The target is the DOMON domain of the Caenorhabditis elegans protein Y73F4A.2.

Target sequence: SDFEVYWRFANNSINMQFMNTDIKNNEWTGVGFGDDKNNFVGVFFMVSNNQVTVRTGSTTQHGPPTFTQSGTNTASVSTQALNYFPEDKTMSAVVQIPIQFNGRSLQSCQKWRFVKSG

Starting nanobody, numbered sequentially along the chain: QWQLVESGGGLVQAGGSLRLSCTASGFTYVIHSMGWYRQTAGNEREWVAFILSNGKINYADSVKGRFTISRDNAKNTVYLQMNSLKPEDTAVYYCAARAFSLSEFEPLKLYWGQGTPVTVSS

Modelled complex:
């Protein structure tokens, strides 16, 4: 799989090490939450110029994310250790996602969806 | 106290072959990838080949088709089979591992071996 993800619950959050091992500059990847494959919310990582940036928003399984306005959704997650390693084609991020995230409770049985561009 | 221990370097004639190995031990970290860099005199280290824990393999263009990286998970060892060697392949070859800690979810960090010299004579 292109996704390597480790996680635990702590401090009313999901603490997650998210890695995508098949990503290039000008691509995106991320993790979404929801039972509907055509409408889920999530945390998305954009790779550009060997750097990773983070947005929150929603997406379908096939389309690019629809991001919420700056300052409303990225404030609900904490991110650190945003890295891109071209020799491994790997991006890596450490994120804290609140259990109450974008109108969803991540404590309940929610489907997790790992997505990438292309 | 982690270790990356390389072996297999030496002197070989152009057109010949060498096999490098690297064994990782003592890591309390999750190893994401292992591979090889090389360094020639007066230059910075350049990556050569990496194999990820999920089995994906990446090669530098200069070695594609001549070098093959492989892994023995039971021995925690990676190998670099170097065929059709050229004088330009002369370098100190360094094993490297990229790893992270699960306890604090720290950044991926690159760990280095001591290096093994390879000389390819014309």
């Amino acid at each position: 799989s292109d996704f390597e993800v480790y996680w635990r619950f702590a401090n009313n959050s999901i603490n997650m090490q998210f890695m995508n091992t098949d990503i290039k500059n000008n691509e995106w990847t991320g993790v979404g939450f929801g039972d509907d494959k055509n409408n889920f919310v999530g945390v998305f990582f954009m790779v550009s110029n060997n750097q990773v940036t983070v947005r929150t928003g929603s997406t379908t399984q096939h389309g690019p994310p629809t991001f919420t306005q700056s300052g409303t959704n990225t404030a609900s997650v904490s991110t650190q250790a945003l890295n891109y390693f071209p020799e491994d084609k790997t991006m890596s991020a450490v994120v804290q996602i609140p259990i109450q995230f974008n109108g969803r409770s991540l404590q309940s049985c929610q489907k997790w969806r790992f997505v990438k561009s292309g | 106290q982690w270790q990356l221990v390389e072996s297999g370097g030496g002197l070989v004639q152009a057109g010949g072959s060498l096999r490098l190995s690297c064994t990782a031990s003592g890591f309390t970290y999750v190893i994401h990838s292992m591979g090889w860099y090389r360094q020639t005199a007066g230059n910075e280290r350049e990556w050569v080949a990496f194999i990820l824990s999920n089995g994906k393999i990446n090669y530098a263009d200069s070695v594609k088709g001549r070098f093959t990286i492989s892994r023995d998970n039971a021995k925690n060892t990676v190998y670099l089979q170097m065929n059709s060697l050229k004088p330009e392949d002369t370098a100190v070859y360094y094993c490297a591992a990229r790893a992270f800690s699960l306890s604090e979810f720290e950044p991926l960090k690159l760990y280095w071996g001591q290096g093994t010299p390879v000389t390819v004579s014309s």

However plausible, the structures and binding effects described here are computed, not measured.

Problem: The binder's L108, in CDR3, rests against target M19, F85 and S92. Would the L108M variant be preferred over the starting design for engaging the target?

Solution: Yes, it is predicted to bind better, and it becomes the working design. Methionine keeps M19 and F85 but leaves S92, while binder H32 gains contact with target D88. A flexible side chain may settle more comfortably on this hydrophobic patch.

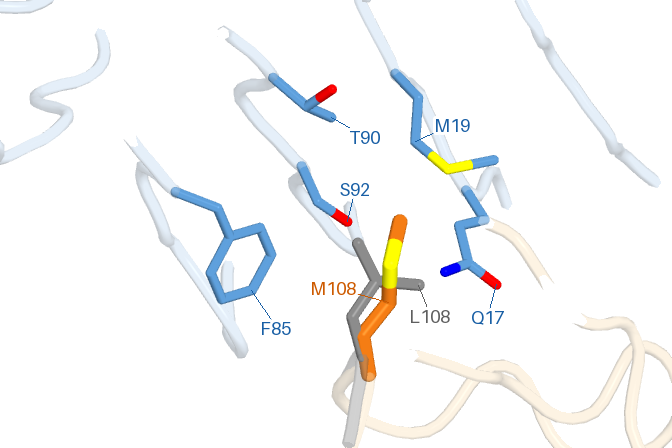
L108M beside target M19, F85 and S92, with the old side chain gray, the new one orange and target residues blue. In every panel, a dashed line is a polar contact in that particular model; the text follows the consensus of the predictions, so the two can differ.

Problem: In CDR3, binder S103 hydrogen-bonds through its backbone to target R8. Is the S103Y version a better binder than the working design?

Solution: No, the predictions put them on par, and serine stays. Tyrosine makes the same bond and adds nothing, while binder F105 loses target W7. A backbone bond probably cares little which side chain is attached.

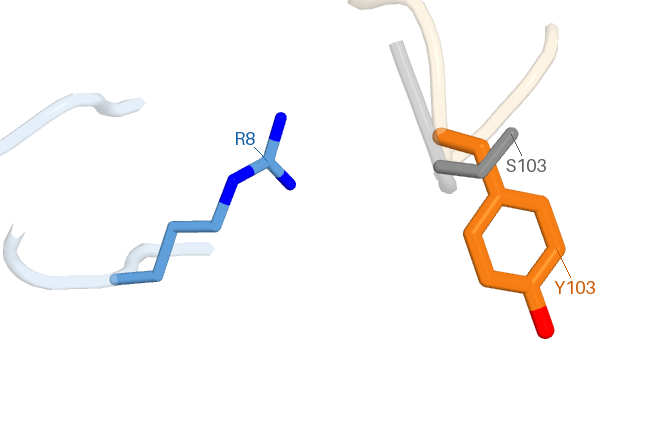
S103Y beside target R8.

Problem: Binder L52, in CDR2, lies against target T21 and D88. What does L52R do to affinity?

Solution: It lowers predicted affinity sharply. Arginine forms a salt bridge with target D2 and hydrogen bonds with T21, but binder H32 loses its hold on target D88 and T90. The longer side chain seems to win its contacts at a neighbour's expense, and leucine stays.

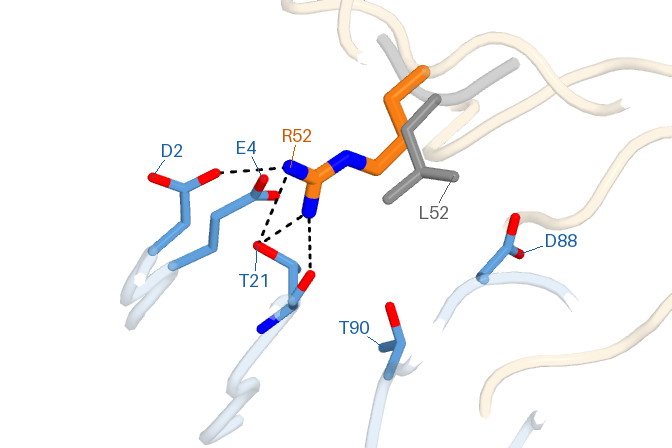
L52R among target D2, T21, D88 and T90.

Problem: Binder H32, in CDR1, touches target D88 and T90 and hydrogen-bonds to the latter. Does the H32R variant bind less or more avidly than the working design?

Solution: Far less avidly, by prediction, and the change is dropped. The binder cannot be placed reliably, so there are no new contacts to read. Perhaps long, flexible arginine does not fit where the compact ring sits.

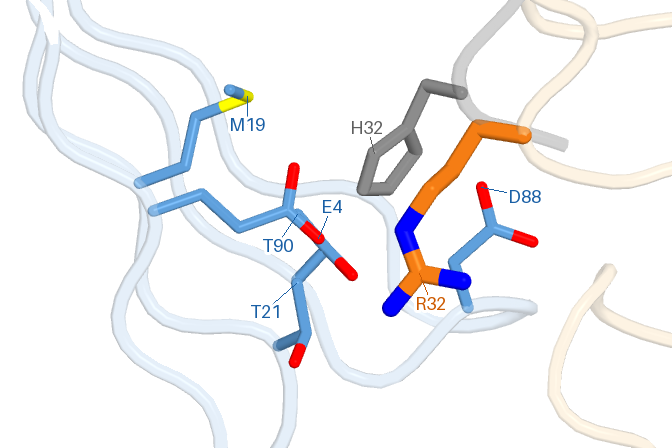
H32R near target M19, T21, D88 and T90.

Problem: Binder N58, in CDR2, hydrogen-bonds to the backbone of target E87 and leans on E87 and K89. Would N58Y be preferred over the working design?

Solution: No, the working design is expected to bind better. Tyrosine covers target E87, D88 and K89 but gives up the hydrogen bond. Binder H32 and S33 also lose their bonds to target T90 and D88, respectively, and new bonds from binder S53 and K56 apparently do not compensate.

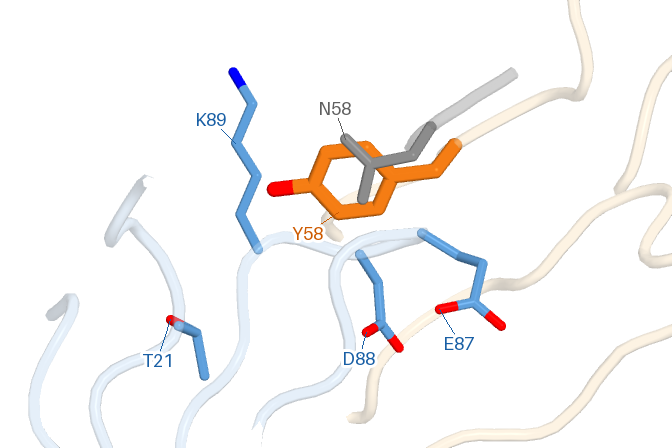
N58Y beside target E87, D88 and K89.

Problem: Binder R98, in CDR3, contacts target F85 and forms salt bridges with E87 and D88. Is the R98L version the better binder?

Solution: No, it is modelled as a much poorer one, so arginine stays. Leucine still reaches F85, but both salt bridges vanish, as does the hydrogen bond from binder framework residue Y37 to E87. The two acidic side chains probably need a positive partner.

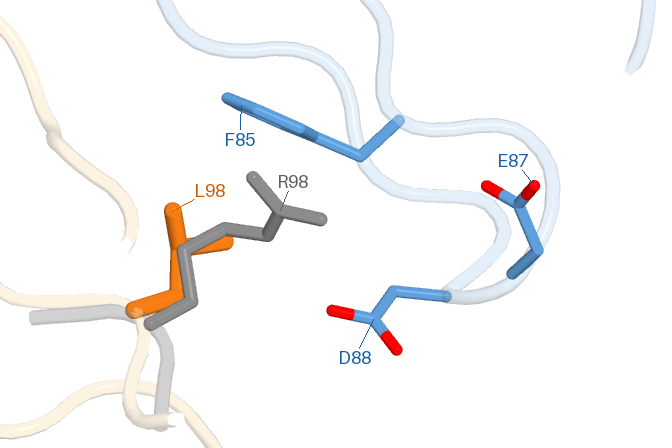
R98L with target F85, E87 and D88.

Problem: Binder H32 sits against target D88 and T90, and binder K56 pairs with target D2. In CDR3, E104 grazes target R8 and P107 touches target A81. What do H32Y, K56Y, E104Q and P107F together do to affinity?

Solution: They lower predicted affinity greatly, leaving no dependable model of the complex, and none is kept. Losing the histidine and a salt bridge could explain it, but this trial cannot separate the causes.

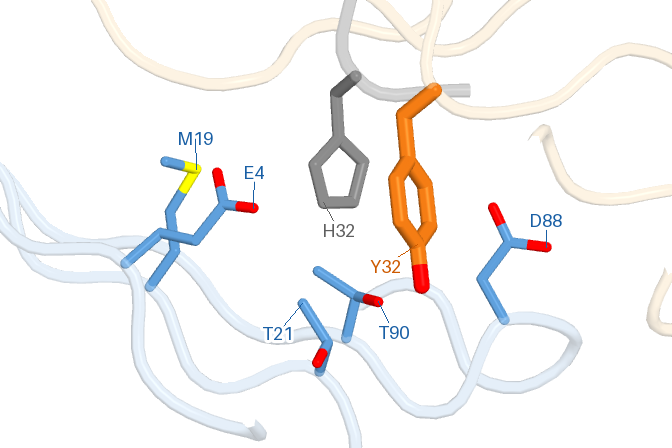
H32Y near target M19, T21, D88 and T90.

Problem: Binder L102, in CDR3, rests on target Y6, and its backbone bonds to target R8. Does L102I bind less or more avidly?

Solution: About equally avidly in the prediction, so the working design stands. Isoleucine preserves both interactions, suggesting that either of these similarly sized hydrophobic side chains suits the tyrosine ring.

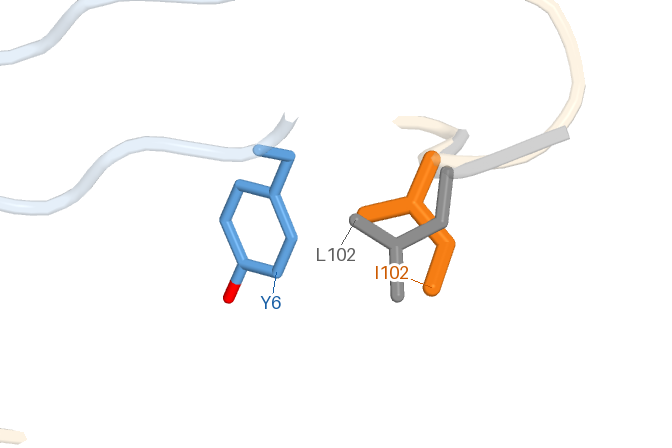
L102I beside target Y6.

Problem: Binder H32 contacts target D88 and T90. In CDR2, F50 touches target E87, N54 hydrogen-bonds to target T21, and K56 pairs with target D2. Would a variant carrying H32R, F50W, N54Y and K56L be preferred?

Solution: No, the working design is predicted to bind far better, and the variant finds no convincing placement. H32R alone is already very costly, so we learn little about its companions.

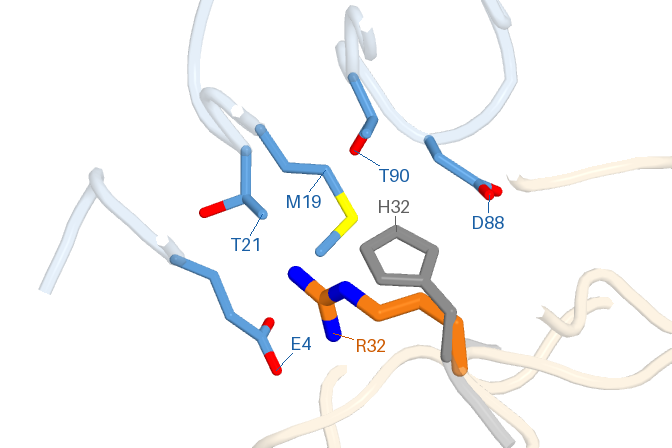
H32R with target E4, M19, T21, D88 and T90.

Problem: Binder M108 lies on target M19 and F85. Is the M108W version a better binder than the working design?

Solution: Yes, it is computed to be the better binder and becomes the working design. Tryptophan keeps both contacts and also touches and hydrogen-bonds to target S92, although binder F105 loses target W7. Its broad ring, bearing a hydrogen-bond donor, plausibly suits a hydrophobic patch with a polar edge.

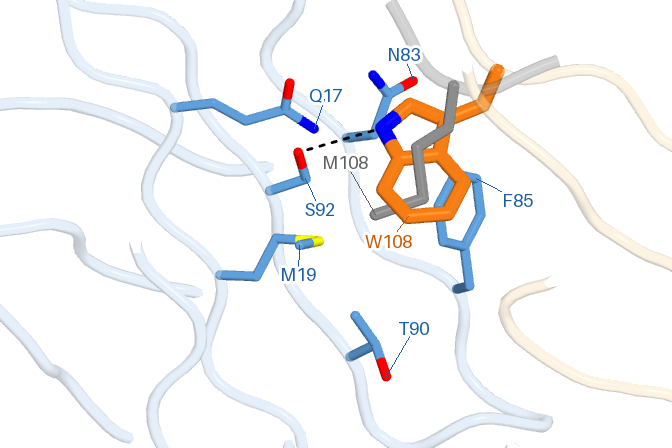
M108W among target M19, F85 and S92.

Problem: Binder S103 now only brushes target R8. What does S103R do to affinity?

Solution: It leaves predicted affinity about unchanged and is not adopted. Arginine, too, hardly meets R8. Binder F105 gains contacts with target W7 and Q17, and binder E106 with target A81, without evident benefit. The side chain at 103 probably contributes little.

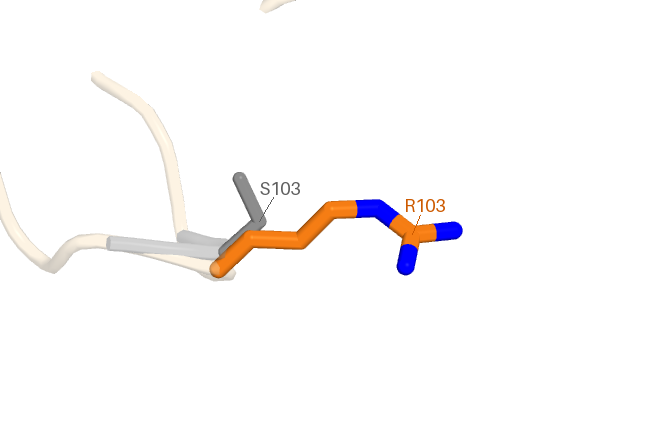
S103R, with no target residue close enough to be drawn.

Problem: Binder W108 covers target M19, F85 and S92 and hydrogen-bonds to that serine. Does W108F bind less or more avidly?

Solution: Less avidly, according to the prediction, so tryptophan stays. Phenylalanine touches the same residues but cannot make the hydrogen bond, and binder K56 slips off target T21. The missing bond, the smaller ring or both may be responsible.

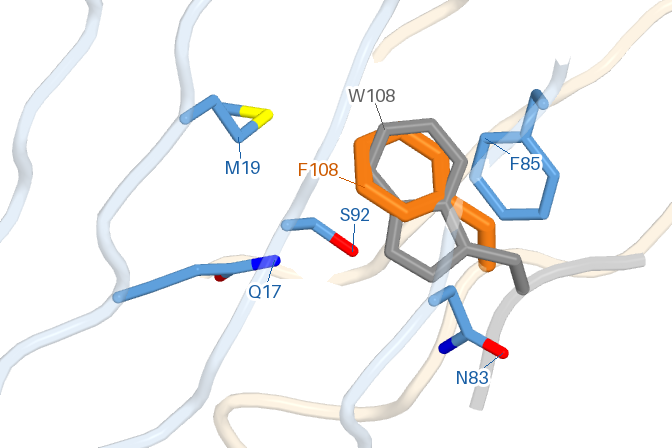
W108F beside target M19, F85 and S92.

Problem: Binder L52 is in contact with target T21 and D88. Would L52K be preferred for engaging the target?

Solution: No, the working design is expected to bind far better. No trustworthy bound structure emerges, but taken with L52R, the result suggests that a long, positive side chain fits badly here despite the nearby acid.

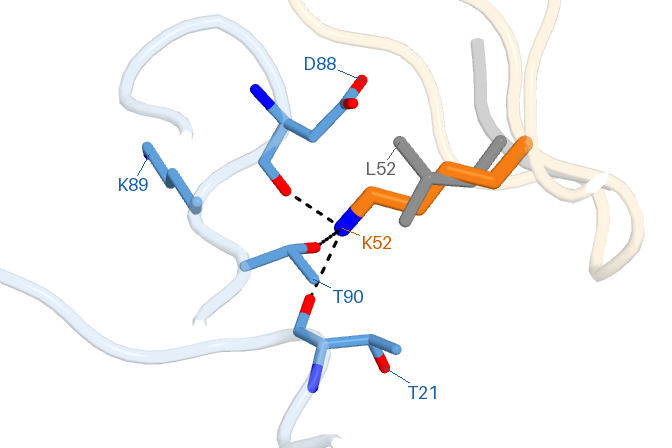
L52K near target T21, D88, K89 and T90.

Problem: In CDR1, binder S33 hydrogen-bonds to target D88. Binder L52 touches target T21 and D88, binder S103 skims target R8, and binder W108 engages target M19, F85 and S92. Do S33Y, L52F, S103Y and W108L make a better binder?

Solution: No, a much poorer one is predicted, with no reliable arrangement on the target, and all are discarded. Two new aromatic rings might crowd D88, though no single change can be blamed.

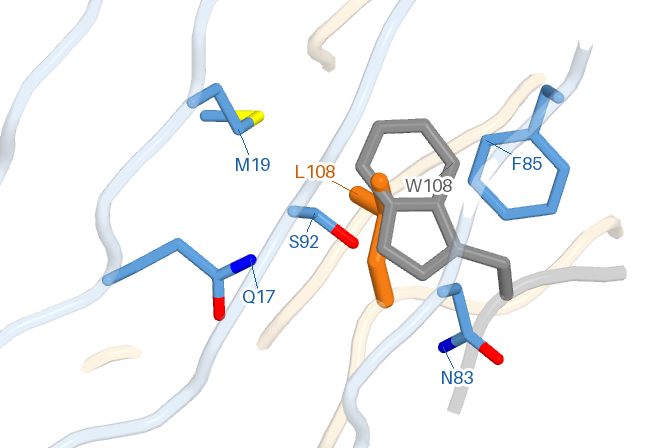
W108L near target M19, F85 and S92.

Problem: Binder N54 hydrogen-bonds to target E4 and T21, and binder R98 bridges target E87 and D88. Binder L102 meets target Y6, and binder W108 meets target M19, F85 and S92. What do N54T, R98F, L102V and W108M do to affinity?

Solution: They lower computed affinity steeply, and the working design stands. The complex is too uncertain to interpret, but the set removes the charge at 98 and reverses an earlier gain at 108, both likely costs.

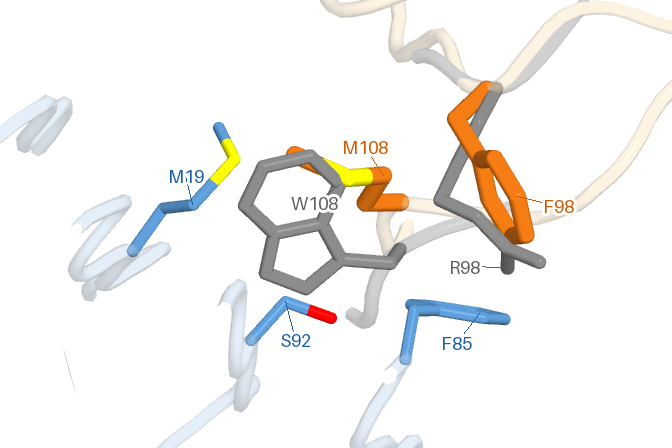
W108M and R98F near target M19, F85 and S92, with the old binder laid onto the new pose.

Problem: Consider binder L52 again, alongside target T21 and D88. Does L52Y bind less or more avidly?

Solution: Much less avidly in the prediction, with no settled binding geometry, so leucine is retained. Tyrosine is uncharged, which suggests that size, rather than charge alone, is the difficulty it shares with arginine and lysine.

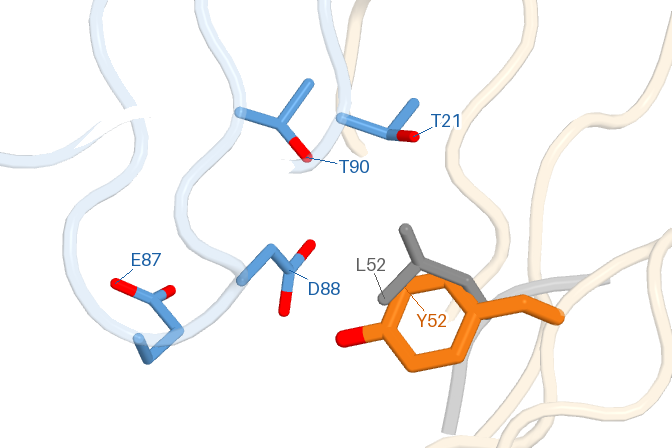
L52Y near target T21, E87, D88 and T90.

Problem: Binder H32 presses on target D88 and T90, hydrogen-bonding to T90. Would the H32N variant be preferred?

Solution: No, the working design is modelled to bind far better. Asparagine touches target M19 instead, and despite some new contacts nearby, binder S33, Y37 and K56 lose their polar links to target D88, E87 and D2, respectively. Since smaller and longer replacements both fare badly, histidine's particular shape probably helps seat the binder.

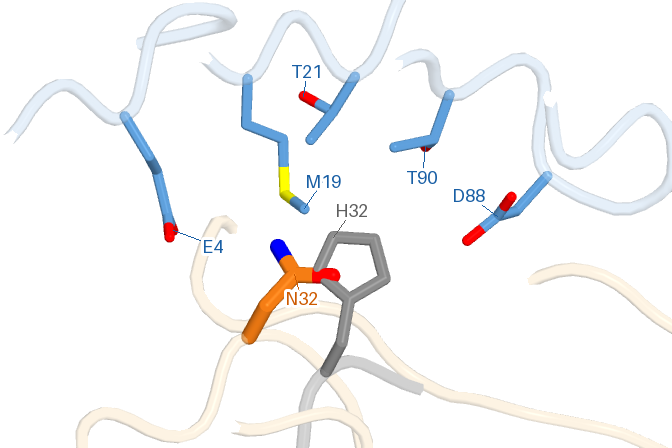
H32N among target E4, M19, D88 and T90.

Problem: Binder S53, in CDR2, and P107, in CDR3, currently make no lasting contact with the target. Binder L102 touches target Y6, and binder W108 lies on target M19, F85 and S92. Do S53R, L102I, P107G and W108L make a better binder?

Solution: Yes, this is predicted to be the better binder, and all four changes enter the working design. R53 forms a salt bridge with target E4, I102 keeps Y6, and the G107 backbone bonds to target Q17. L108 contacts target M19, F85 and T90 while its backbone bonds to target N83 and S92. Elsewhere, CDR2 loses contacts with target T21, binder H32 gains target M19 and T21, and binder K56 pairs with target D22.

Replacing rigid proline with glycine may let the loop lie closer, which could explain why leucine now serves at 108. The new salt bridge may also help, but the credit belongs to the set.

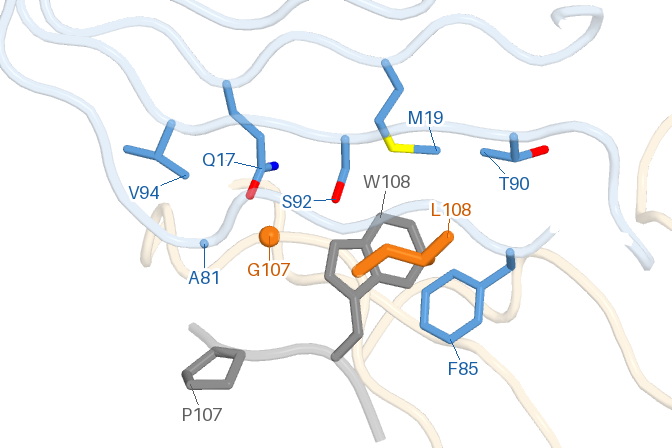
W108L and P107G among target Q17, M19, F85, T90 and S92.

Problem: Binder L52 touches target D88, and binder K56 pairs with target D22. Binder R98 bridges target E87 and D88, and binder L108 rests on target M19, F85 and T90. What do L52H, K56R, R98K and L108V do to affinity?

Solution: They leave predicted affinity about unchanged and are not carried forward. H52 touches target T21, and R56 trades the salt bridge for a bond to the backbone of T21. K98 retains both salt bridges, while V108 keeps M19, F85 and the backbone bonds. The set is probably tolerated because it preserves the central chemistry.

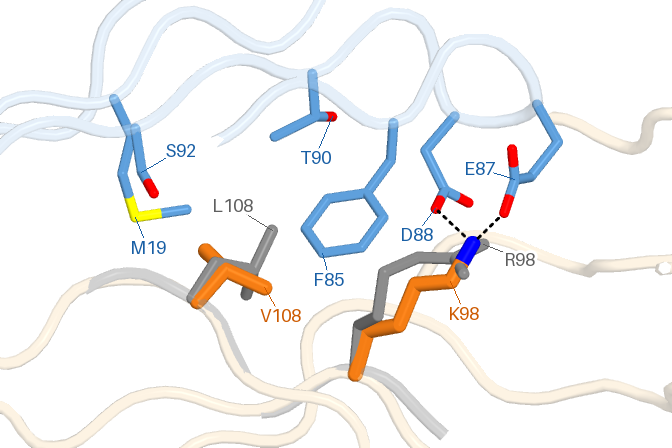
L108V and R98K with target M19, F85, E87, D88 and S92.

The best design overall is therefore the one produced by S53R, L102I, P107G and W108L, and it is predicted to bind far better than the start. With 108 back to leucine, it differs from the starting nanobody only by S53R, L102I and P107G.

Final sequence: QWQLVESGGGLVQAGGSLRLSCTASGFTYVIHSMGWYRQTAGNEREWVAFILRNGKINYADSVKGRFTISRDNAKNTVYLQMNSLKPEDTAVYYCAARAFSISEFEGLKLYWGQGTPVTVSS

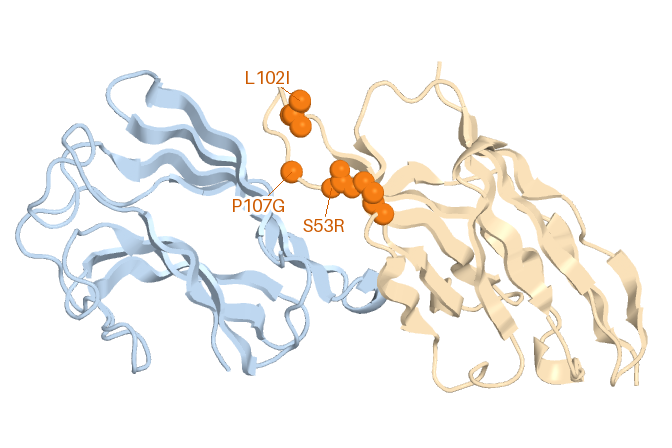
The whole final complex, with the target pale blue, the binder pale orange and side chains that differ from the start as orange spheres.

What, then, does this target want? Around its acidic E87 and D88, the predictions favor a positive side chain at binder position 98, supported by hydrogen bonds from binder S33, Y37 and N58. They favor histidine at 32 against target T90 and a modestly sized residue such as leucine at 52. In the best design, binder R53 and K56 add positive partners for target E4 and D22.

Along the target's strands, they favor hydrophobic CDR3 side chains: F100, F105 and leucine or isoleucine at 102 around target Y6, and position 108 on target M19 and F85. Tryptophan does best there beside P107, whereas leucine serves in the combination containing G107, where the loop's backbone bonds to the target.

The predictions argue against replacing binder H32, removing the charge at 98, putting tyrosine at 58, or placing long or bulky side chains at 52. They offer no reward for enlarging 103, which meets the target through its backbone.